How a small binder meets a greasy, acidic patch

What does a binder need when one patch of a protein is both oily and strongly charged? That is the problem this site poses. Leucine, isoleucine, phenylalanine and tyrosine offer surfaces that want to be covered, away from water. Beside them runs a row of aspartates, whose negative charges want positive partners. A binder has to serve both neighbors at once, with each side chain in the proper place.

The target is a DUF2513 domain-containing protein from Lactobacillales. Its sequence, which may be one domain of the protein, is: MKLNHECVREMLLSIEEIPYQQAILGLDFYEIIKSSRLSIFSQEDLEYTIIQLVDASYIDGVITFDHAQNIMDDLKHMTWEGHKFLDTIRDNKVWTDTKKVTSKFSSVSITMVETVASNVLTNIISKQMGLS

The binder is a minibinder of 93 residues, and it starts as: GKFRVAIQATDEPDVYRVTVTDESGESVTALLKVDGKAVEVLENVDINVKPVEDAPVSPYAGLQVDLSGKDLDLIDALREVKLAIRAAARAAQ

Predicted starting complex, target first:
């Protein structure tokens, strides 16, 4: 199954919006996906996205499935790596330019998206500072 | 284990007050809403808030939560209770 990069970005934005004092009891996948940001994505994209975020260590936790094939999430918090990634892709220009590069390939890993986004951001900063 | 757990109903349907108290008598309390497959934390976690007297009977009042075998603080224990409530709610669906 291909990773929906738009879903990745919107899910991280939804998680960031959770107040800290509520988040200290951990995250809940089925509560996260109630966000209006995420209403346009299929259940399959939402499930695959949280699995990939945990596997990439952007979200600290464990994902399994119960008898009824529901996600059994034991999610704690967004990691330093997750925050860094989100801060890089948060800006609409960085994200648009990143998608222009990654859309030229049939499948791109979340770590490759991070690499491309970081290069896009560095290039924008360099041009604005007159360093190129 | 080392903790006492109180899961109390509130005036709102599907909203529960969960208090975990340690051996020293310190406690933490959260309001949790069970909504389908999710458990939402409605308010900030409160420290040293004791269970409410004369609270309505909760369907989770008899829930057994295994807090043994781990080096848990109060917040960790409360999180385990939240996960147990979620598991029980999903099993009843």
């Amino acid at each position: 199954m291909k990773l929906n990069h738009e879903c990745v970005r919107e899910m991280l934005l939804s998680i960031e919006e959770i107040p800290y004092q509520q988040a200290i009891l951990g995250l809940d996948f089925y509560e996260i996906i109630k966000s209006s940001r995420l209403s346009i994505f299929s259940q399959e994209d939402l499930e695959y996205t949280i699995i990939q975020l945990v596997d990439a260590s952007y979200i600290d936790g464990v994902i399994t499935f119960d008898h009824a094939q529901n996600i059994m999430d034991d999610l704690k918090h967004m990691t330093w790596e997750g925050h860094k990634f989100l801060d890089t892709i948060r800006d609409n220009k960085v994200w648009t330019d990143t998608k222009k590069v990654t859309s030229k390939f049939s499948s791109v890993s979340i770590t490759m998206v991070e690499t491309v986004a970081s290069n896009v951001l560095t290039n924008i900063i360099s041009k604005q500072m007159g360093l190129s | 284990g080392k903790f006492r757990v109180a899961i109390q109903a509130t005036d709102e349907p599907d909203v529960y007050r969960v208090t975990v108290t340690d051996e020293s008598g310190e406690s933490v309390t959260a309001l949790l809403k069970v909504d389908g497959k999710a458990v939402e934390v409605l308010e900030n976690v409160d420290i040293n808030v004791k269970p409410v007297e004369d609270a309505p009977v909760s369907p989770y009042a008899g829930l057994q939560v295994d807090l043994s075998g781990k080096d848990l603080d109060l917040i960790d224990a409360l999180r385990e209770v939240k996960l147990a409530i979620r598991a029980a709610a999903r099993a009843a669906q």

On the target, the helical residues Q21, Q22, I24, F29, Y30, E31 and K34 lie near the loop L25 to D28 and the strand residues D66 and N70 to K76. The binder meets them with one long helix and with a strand and its flanking loops. Every structure and every change in binding here is computed, not measured, so whether any of these designs really binds is unknown.

We take one mutant at a time, always against the best design so far. Try to answer before reading on.

Explain what R79E, on the binder's helix, is predicted to do to the binding of the binder.

Result: It impairs binding, by a large predicted margin, and the starting design stays in place. R79 packs on the target's L25 and K76, forms a salt bridge with D74 and hydrogen-bonds to the backbone of L75. With E79 the model settles on no trustworthy pose, so there are no new contacts to read. A likely reason is charge: glutamate is negative, and so is D74.

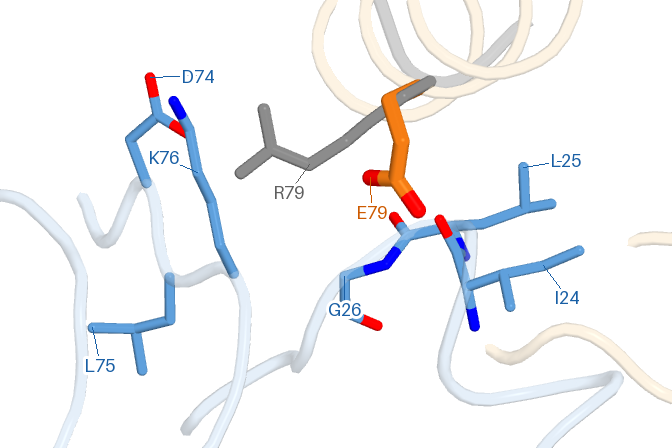
Close-up of R79E laid onto the earlier design's pose, with the old side chain gray, the new one orange and the target's I24, L25, G26, D74, L75 and K76 blue. In every panel, a dashed line is a polar contact in that particular model; only those that persist from model to model count as bonds in the text.

Is the triple mutant K37Q, E40Y and L83P, with one mutation in a loop, one on a strand and one on the helix, predicted to be harmful or helpful to the complex with the target?

Result: Harmful, and severely so; it is not carried forward. Before the change, K37 packs on Y30 and N70 and hydrogen-bonds to N70, E40 lies against E31 with like charge, and L83 only grazes D73 and D74. Afterwards the predicted pose is too uncertain to interpret. Proline commonly disrupts a helix, so L83P is a suspect, but three mutations arrive together and nothing here separates them.

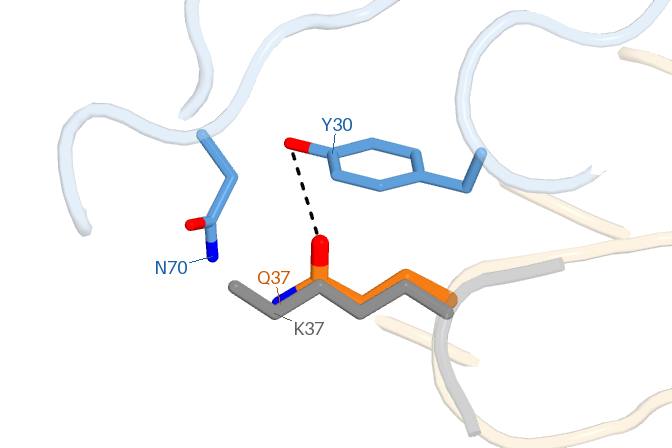
Close-up of K37Q with the target's Y30 and N70.

Would you be so kind as to predict whether the E40K variant, changed on the strand, binds the target more tightly or more loosely than the best design so far?

Result: More tightly, by prediction, so E40K is kept and becomes the best design so far. E40 packs on the target's E31, negative beside negative. K40 still packs on E31 but now forms a salt bridge with it. The probable reason is simple: a repulsion gives way to an attraction. Elsewhere, the binder's K82 also comes to pack on L25.

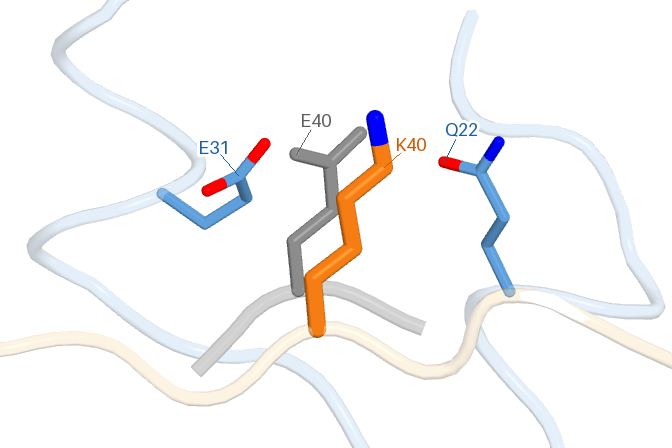
Close-up of E40K with the target's Q22 and E31.

Does combining K37E, A38Q and V45F, in and around the same strand, compromise predicted binding relative to the best design so far?

Result: Yes, it compromises it badly, and the mutant is dropped. K37 packs on Y30 and hydrogen-bonds to N70, A38 packs on Y30 and E31, and V45 packs on I24 and L25. None of these can be traced in the mutant, because its pose is not predicted with confidence. K37E does put a negative charge in a region that includes E31, which may hurt, but the three mutations share the result.

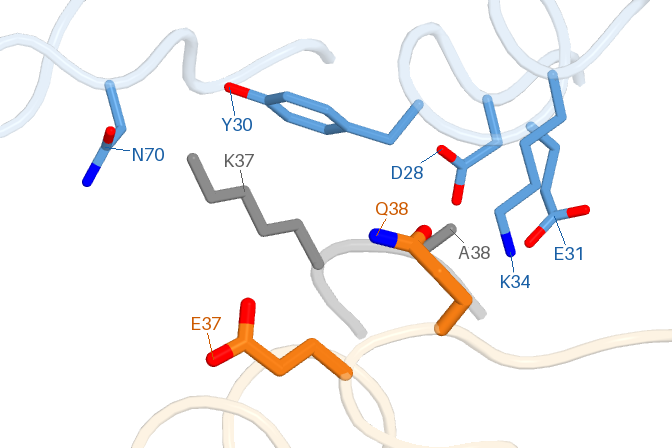
Close-up of A38Q and K37E with the target's D28, Y30, E31, K34 and N70.

Is this binder predicted to be a worse binder after N44G, a loop mutation, than the best design so far is?

Result: No, it is predicted to bind better, and N44G joins E40K in the best design so far. The contacts say little about why. N44 makes only slight contact with the target's Q21, and G44 touches Q21 and I24 just as lightly. One inference is that a residue with no side chain fits more easily into this close spot.

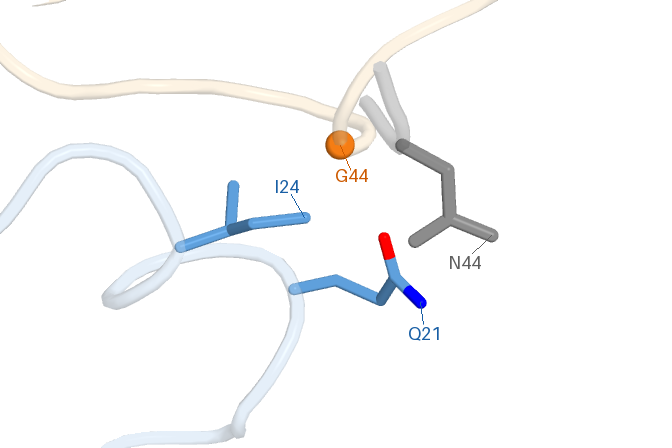
Close-up of N44G with the target's Q21 and I24.

Any predicted binding benefit from L32K, on a neighboring strand of the binder?

Result: None. It's a liability, and a large one; the mutation is discarded. L32 merely brushes the target's L25, and with K32 the model gives no dependable pose. Lysine brings a positive charge to a place where one oily side chain meets another, which is a poor match. Even so, so light a contact does not account for so large a predicted loss.

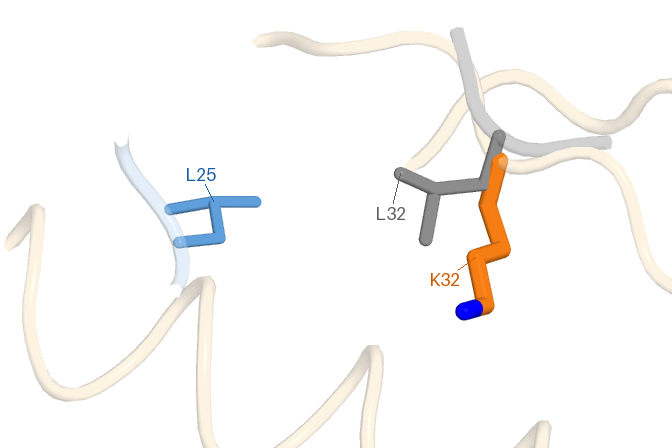
Close-up of L32K laid onto the earlier design's pose, with the target's L25.

Position 79 on the helix comes up again. Explain what R79F is predicted to do to the binding of the binder.

Result: It impairs binding, again by a large predicted margin, and R79 stays. This time there is a pose to read. F79 still packs on L25 and K76, and adds G26 and D74. What goes is the salt bridge with D74 and the hydrogen bonds to the backbone of L25 and L75. K40 also loses its salt bridge with E31, and V45 and K82 lose packing. The likely lesson is that an oily ring can cover this spot but cannot answer its charge.

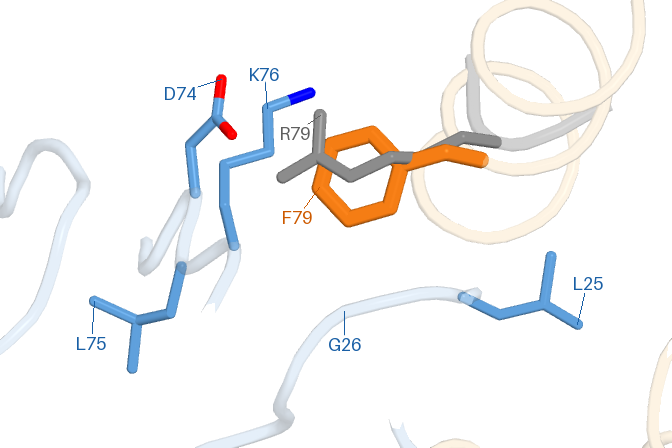
Close-up of R79F with the target's L25, G26, D74, L75 and K76.

Is the helix mutant carrying K82L, R86H and A87T predicted to be harmful or helpful to the complex?

Result: Harmful, by a wide margin, so none of the three is kept. K82 packs on L25 and hydrogen-bonds to its backbone. R86 forms salt bridges with D28 and D73, and also packs on D73 and hydrogen-bonds to its backbone. A87 has no steady contact with the target. The mutant's own pose is unreliable. Leucine has no charge and histidine is often neutral, so weaker pairing with the aspartates is a fair guess, though the blame cannot be divided.

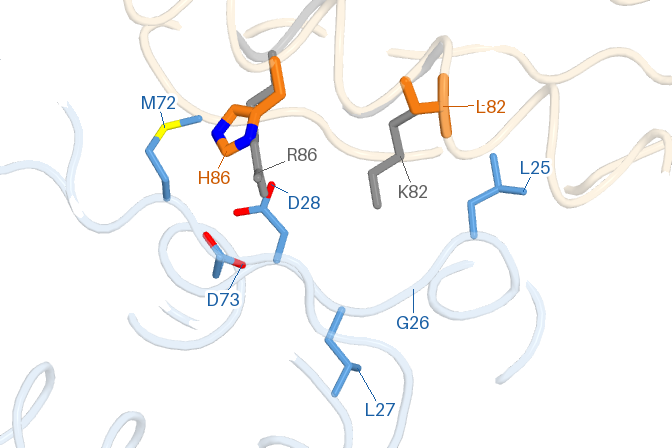
Close-up of K82L and R86H laid onto the earlier design's pose, with the target's L25, G26, L27, D28, M72 and D73.

Would you kindly predict whether the V41A variant, trimmed on the strand, binds more tightly or more loosely than the best design so far?

Result: Neither; it is predicted to bind about as well, and V41 remains. V41 packs on the target's Q22 and L25, while the smaller A41 only skims them. K82 gains a hydrogen bond to the backbone of G26, yet R79 loses its hydrogen bonds to the backbone of L25 and L75, and V45 loses its packing on I24. On contacts alone we would expect a loss, so they do not explain the even result.

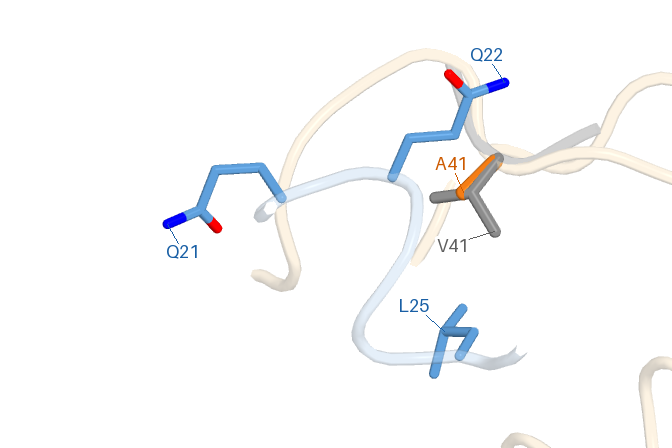
Close-up of V41A with the target's Q21, Q22 and L25.

Does G44D, in the loop, compromise predicted binding relative to the best design so far?

Result: Yes, it compromises it, and G44 stays. D44 packs on Q21, where G44 makes only light contact, but V45 loses its packing on I24. More contact at one position is not the same as better binding. Perhaps the added bulk and charge are unwelcome here, which would agree with glycine being preferred to asparagine earlier.

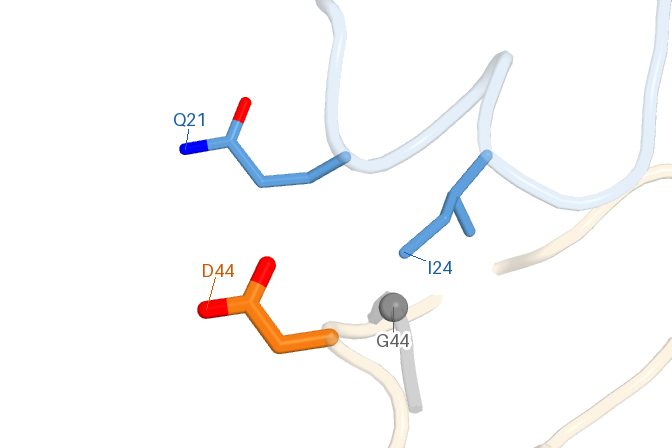
Close-up of G44D with the target's Q21 and I24.

Is this binder predicted to be a worse binder after V57A, R86K and R90I, one loop mutation and two on the helix, than the best design so far is?

Result: No, it is predicted to bind better, and all three mutations are carried forward. Residue 57 has no steady contact with the target before or after. K86 keeps the salt bridges with D28 and D73 but gives up R86's packing on D73 and hydrogen bond to its backbone. R90 packs on Y30 and M72, pairs with D73 and hydrogen-bonds to the backbone of I71; I90 trades those polar links for packing on Y30, N70 and M72. An oily side chain plausibly suits that surface, but the gain belongs to the set.

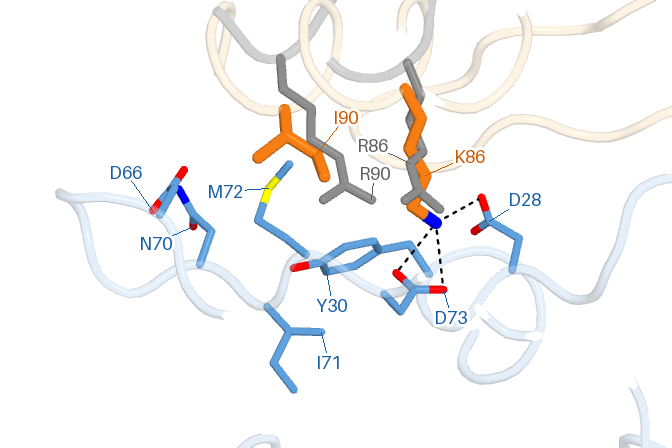
Close-up of R90I and R86K with the target's D28, Y30, D66, N70, I71, M72 and D73.

Any predicted binding benefit from L83M, on the helix?

Result: No benefit, no harm, so L83 is retained. L83 packs on the target's D74, and M83 does the same. Both side chains are uncharged and oily, and of similar size, which probably explains why the prediction hardly notices the swap.

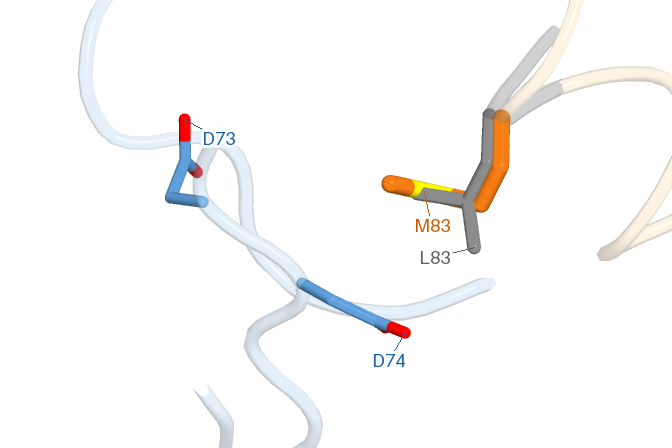
Close-up of L83M with the target's D73 and D74.

Explain what L32S, V45W and K82F together are predicted to do to the binding of the binder.

Result: They impair binding, and the best design so far is unchanged. S32 loses the faint touch on L25. W45 packs on I24 as well as L25, more than V45 manages. F82 keeps K82's packing on L25 but not its hydrogen bond to that residue's backbone. V41 also stops packing on Q22, while D35 gains a backbone hydrogen bond to K34. The lost polar link at 82 may matter, but the mutations cannot be told apart.

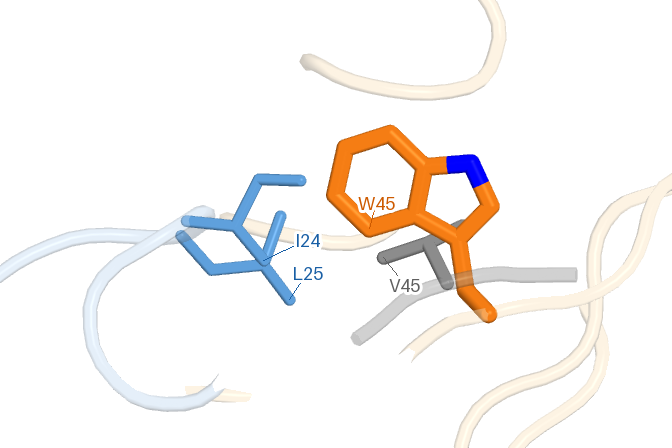
Close-up of V45W with the target's I24 and L25.

Is R79Y, a third mutation at this helix position, predicted to be harmful or helpful to the complex with the target?

Result: Harmful, and R79 stays once more. Y79 keeps a hydrogen bond to the backbone of L25, but loses the one to L75, the packing on L25 and K76, and the salt bridge with D74. V41, V45 and L78 lose packing too, though L83 gains some on M72 and K86 some on Y30. Tyrosine is polar at its tip but normally uncharged, so it probably cannot replace arginine beside an aspartate.

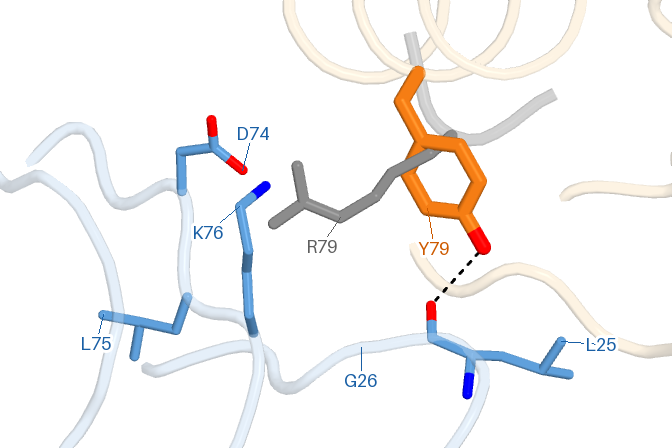
Close-up of R79Y with the target's L25, G26, D74, L75 and K76.

Would you be so good as to predict whether the variant with A38L, L42I and L83I binds more tightly or more loosely than the best design so far?

Result: More loosely, unfortunately, so it is set aside. L38 packs on Y30 and E31 as A38 does, and adds K34. I42 loses a slight contact with Q22, and I83 still packs on D74. K86 and A87 even gain packing on M72. The contacts do not explain the predicted loss, and no single mutation can be blamed for it.

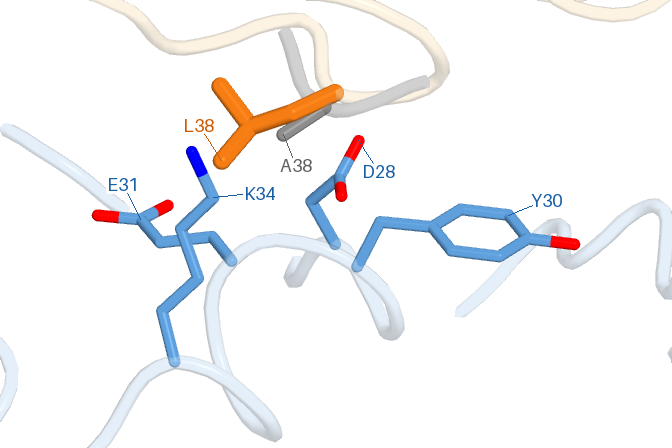
Close-up of A38L with the target's D28, Y30, E31 and K34.

Does K86E, on the helix, compromise predicted binding relative to the best design so far?

Result: Yes, it compromises it, and the predicted drop is large; K86 stays. K86 forms salt bridges with the target's D28 and D73. E86 yields no pose worth interpreting. The inference is that a negative charge cannot take over a role built on pairing with two aspartates, and should be repelled by them.

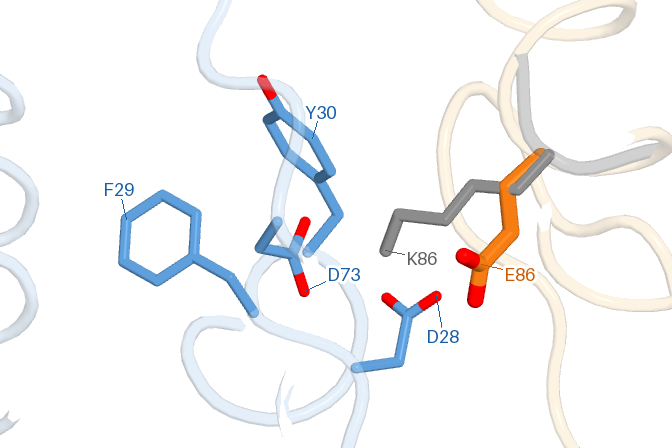
Close-up of K86E laid onto the earlier design's pose, with the target's D28, F29, Y30 and D73.

Is this binder predicted to be a worse binder after L83F, on the helix, than the best design so far is?

Result: No, it is predicted to bind about the same, and L83 is kept. F83 packs on D74 as L83 does and adds M72. Meanwhile K82 loses its hydrogen bond to the backbone of L25. The gain and the loss may roughly cancel.

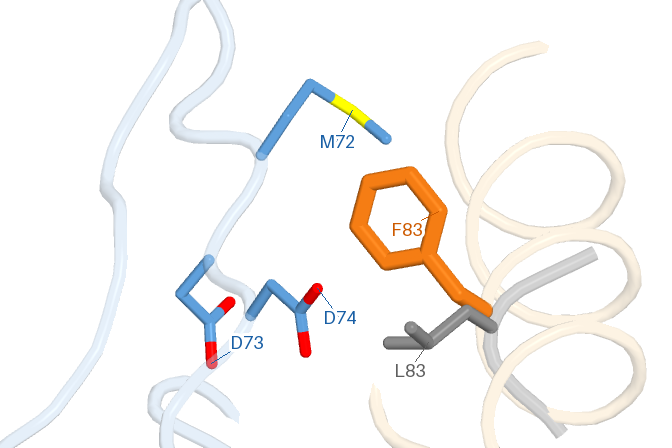
Close-up of L83F with the target's M72, D73 and D74.

Any predicted binding benefit from V39F, on the strand?

Result: None. It's a liability, and V39 remains. The backbone hydrogen bond from residue 39 to the target's D28 survives, since it does not depend on the side chain. What disappears is K82's packing on L25. Phenylalanine is much bulkier than valine, so crowding is possible, but the contacts explain the loss only in part.

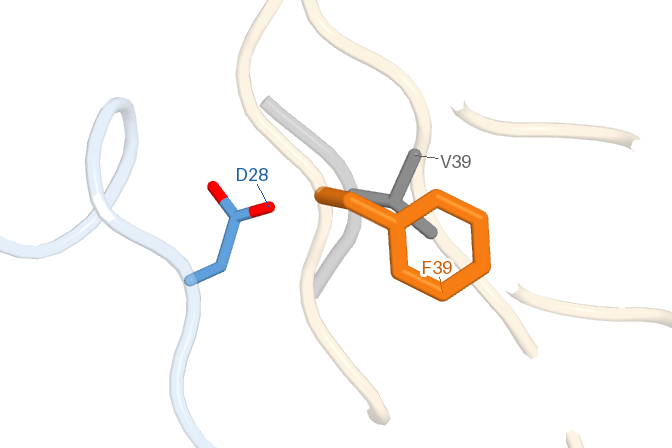
Close-up of V39F with the target's D28.

The best design overall, then, is the start with E40K, N44G, V57A, R86K and R90I, and it is predicted to bind far better than the start does. Its sequence is: GKFRVAIQATDEPDVYRVTVTDESGESVTALLKVDGKAVKVLEGVDINVKPVEDAPASPYAGLQVDLSGKDLDLIDALREVKLAIKAAAIAAQ

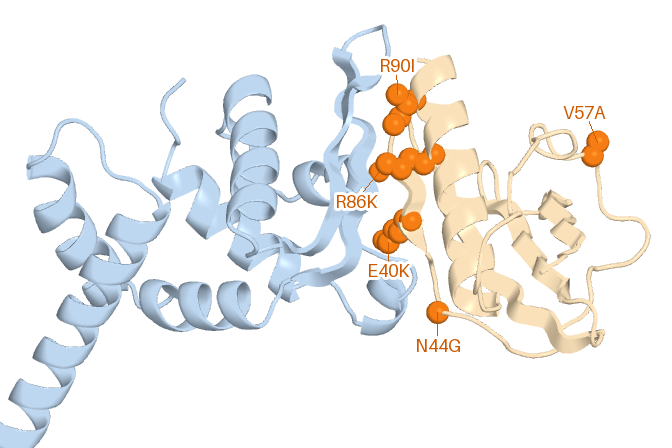
The whole final complex, with the target pale blue, the binder pale orange and the side chains that differ from the start shown as orange spheres.

So what does this target want from a binder? The predictions favor positive charge where the target is negative. Position 79 wants arginine, which pairs with D74, reaches the backbone of L25 and L75, and packs on L25 and K76; glutamate, phenylalanine and tyrosine all lose there. Position 86 wants a positive side chain for D28 and D73. Lysine serves in the best design and glutamate is heavily penalized, while histidine is tried only in company. Position 40 favors lysine over glutamate, facing E31.

They also favor oily side chains of modest size over the greasy parts. At 83, leucine, methionine and phenylalanine do about equally well. Isoleucine at 90 covers Y30, N70 and M72, although its gain is shared with two other mutations. At 41, valine and alanine come out level. At 39, valine is preferred to phenylalanine, and at 32, leucine is strongly preferred to lysine. At 44, glycine does better than asparagine or aspartate.

Some advice must stay tentative. K37, A38, V45 and K82 all make contacts in the best design, but their replacements fail only in groups, so keeping them is cautious rather than proven. Avoid negative charge facing the aspartates or E31, and do not trade a salt bridge for oily contact without checking what else is lost. Above all, do not judge a mutation by added contact alone: G44D touches more of the target and is still predicted to bind worse.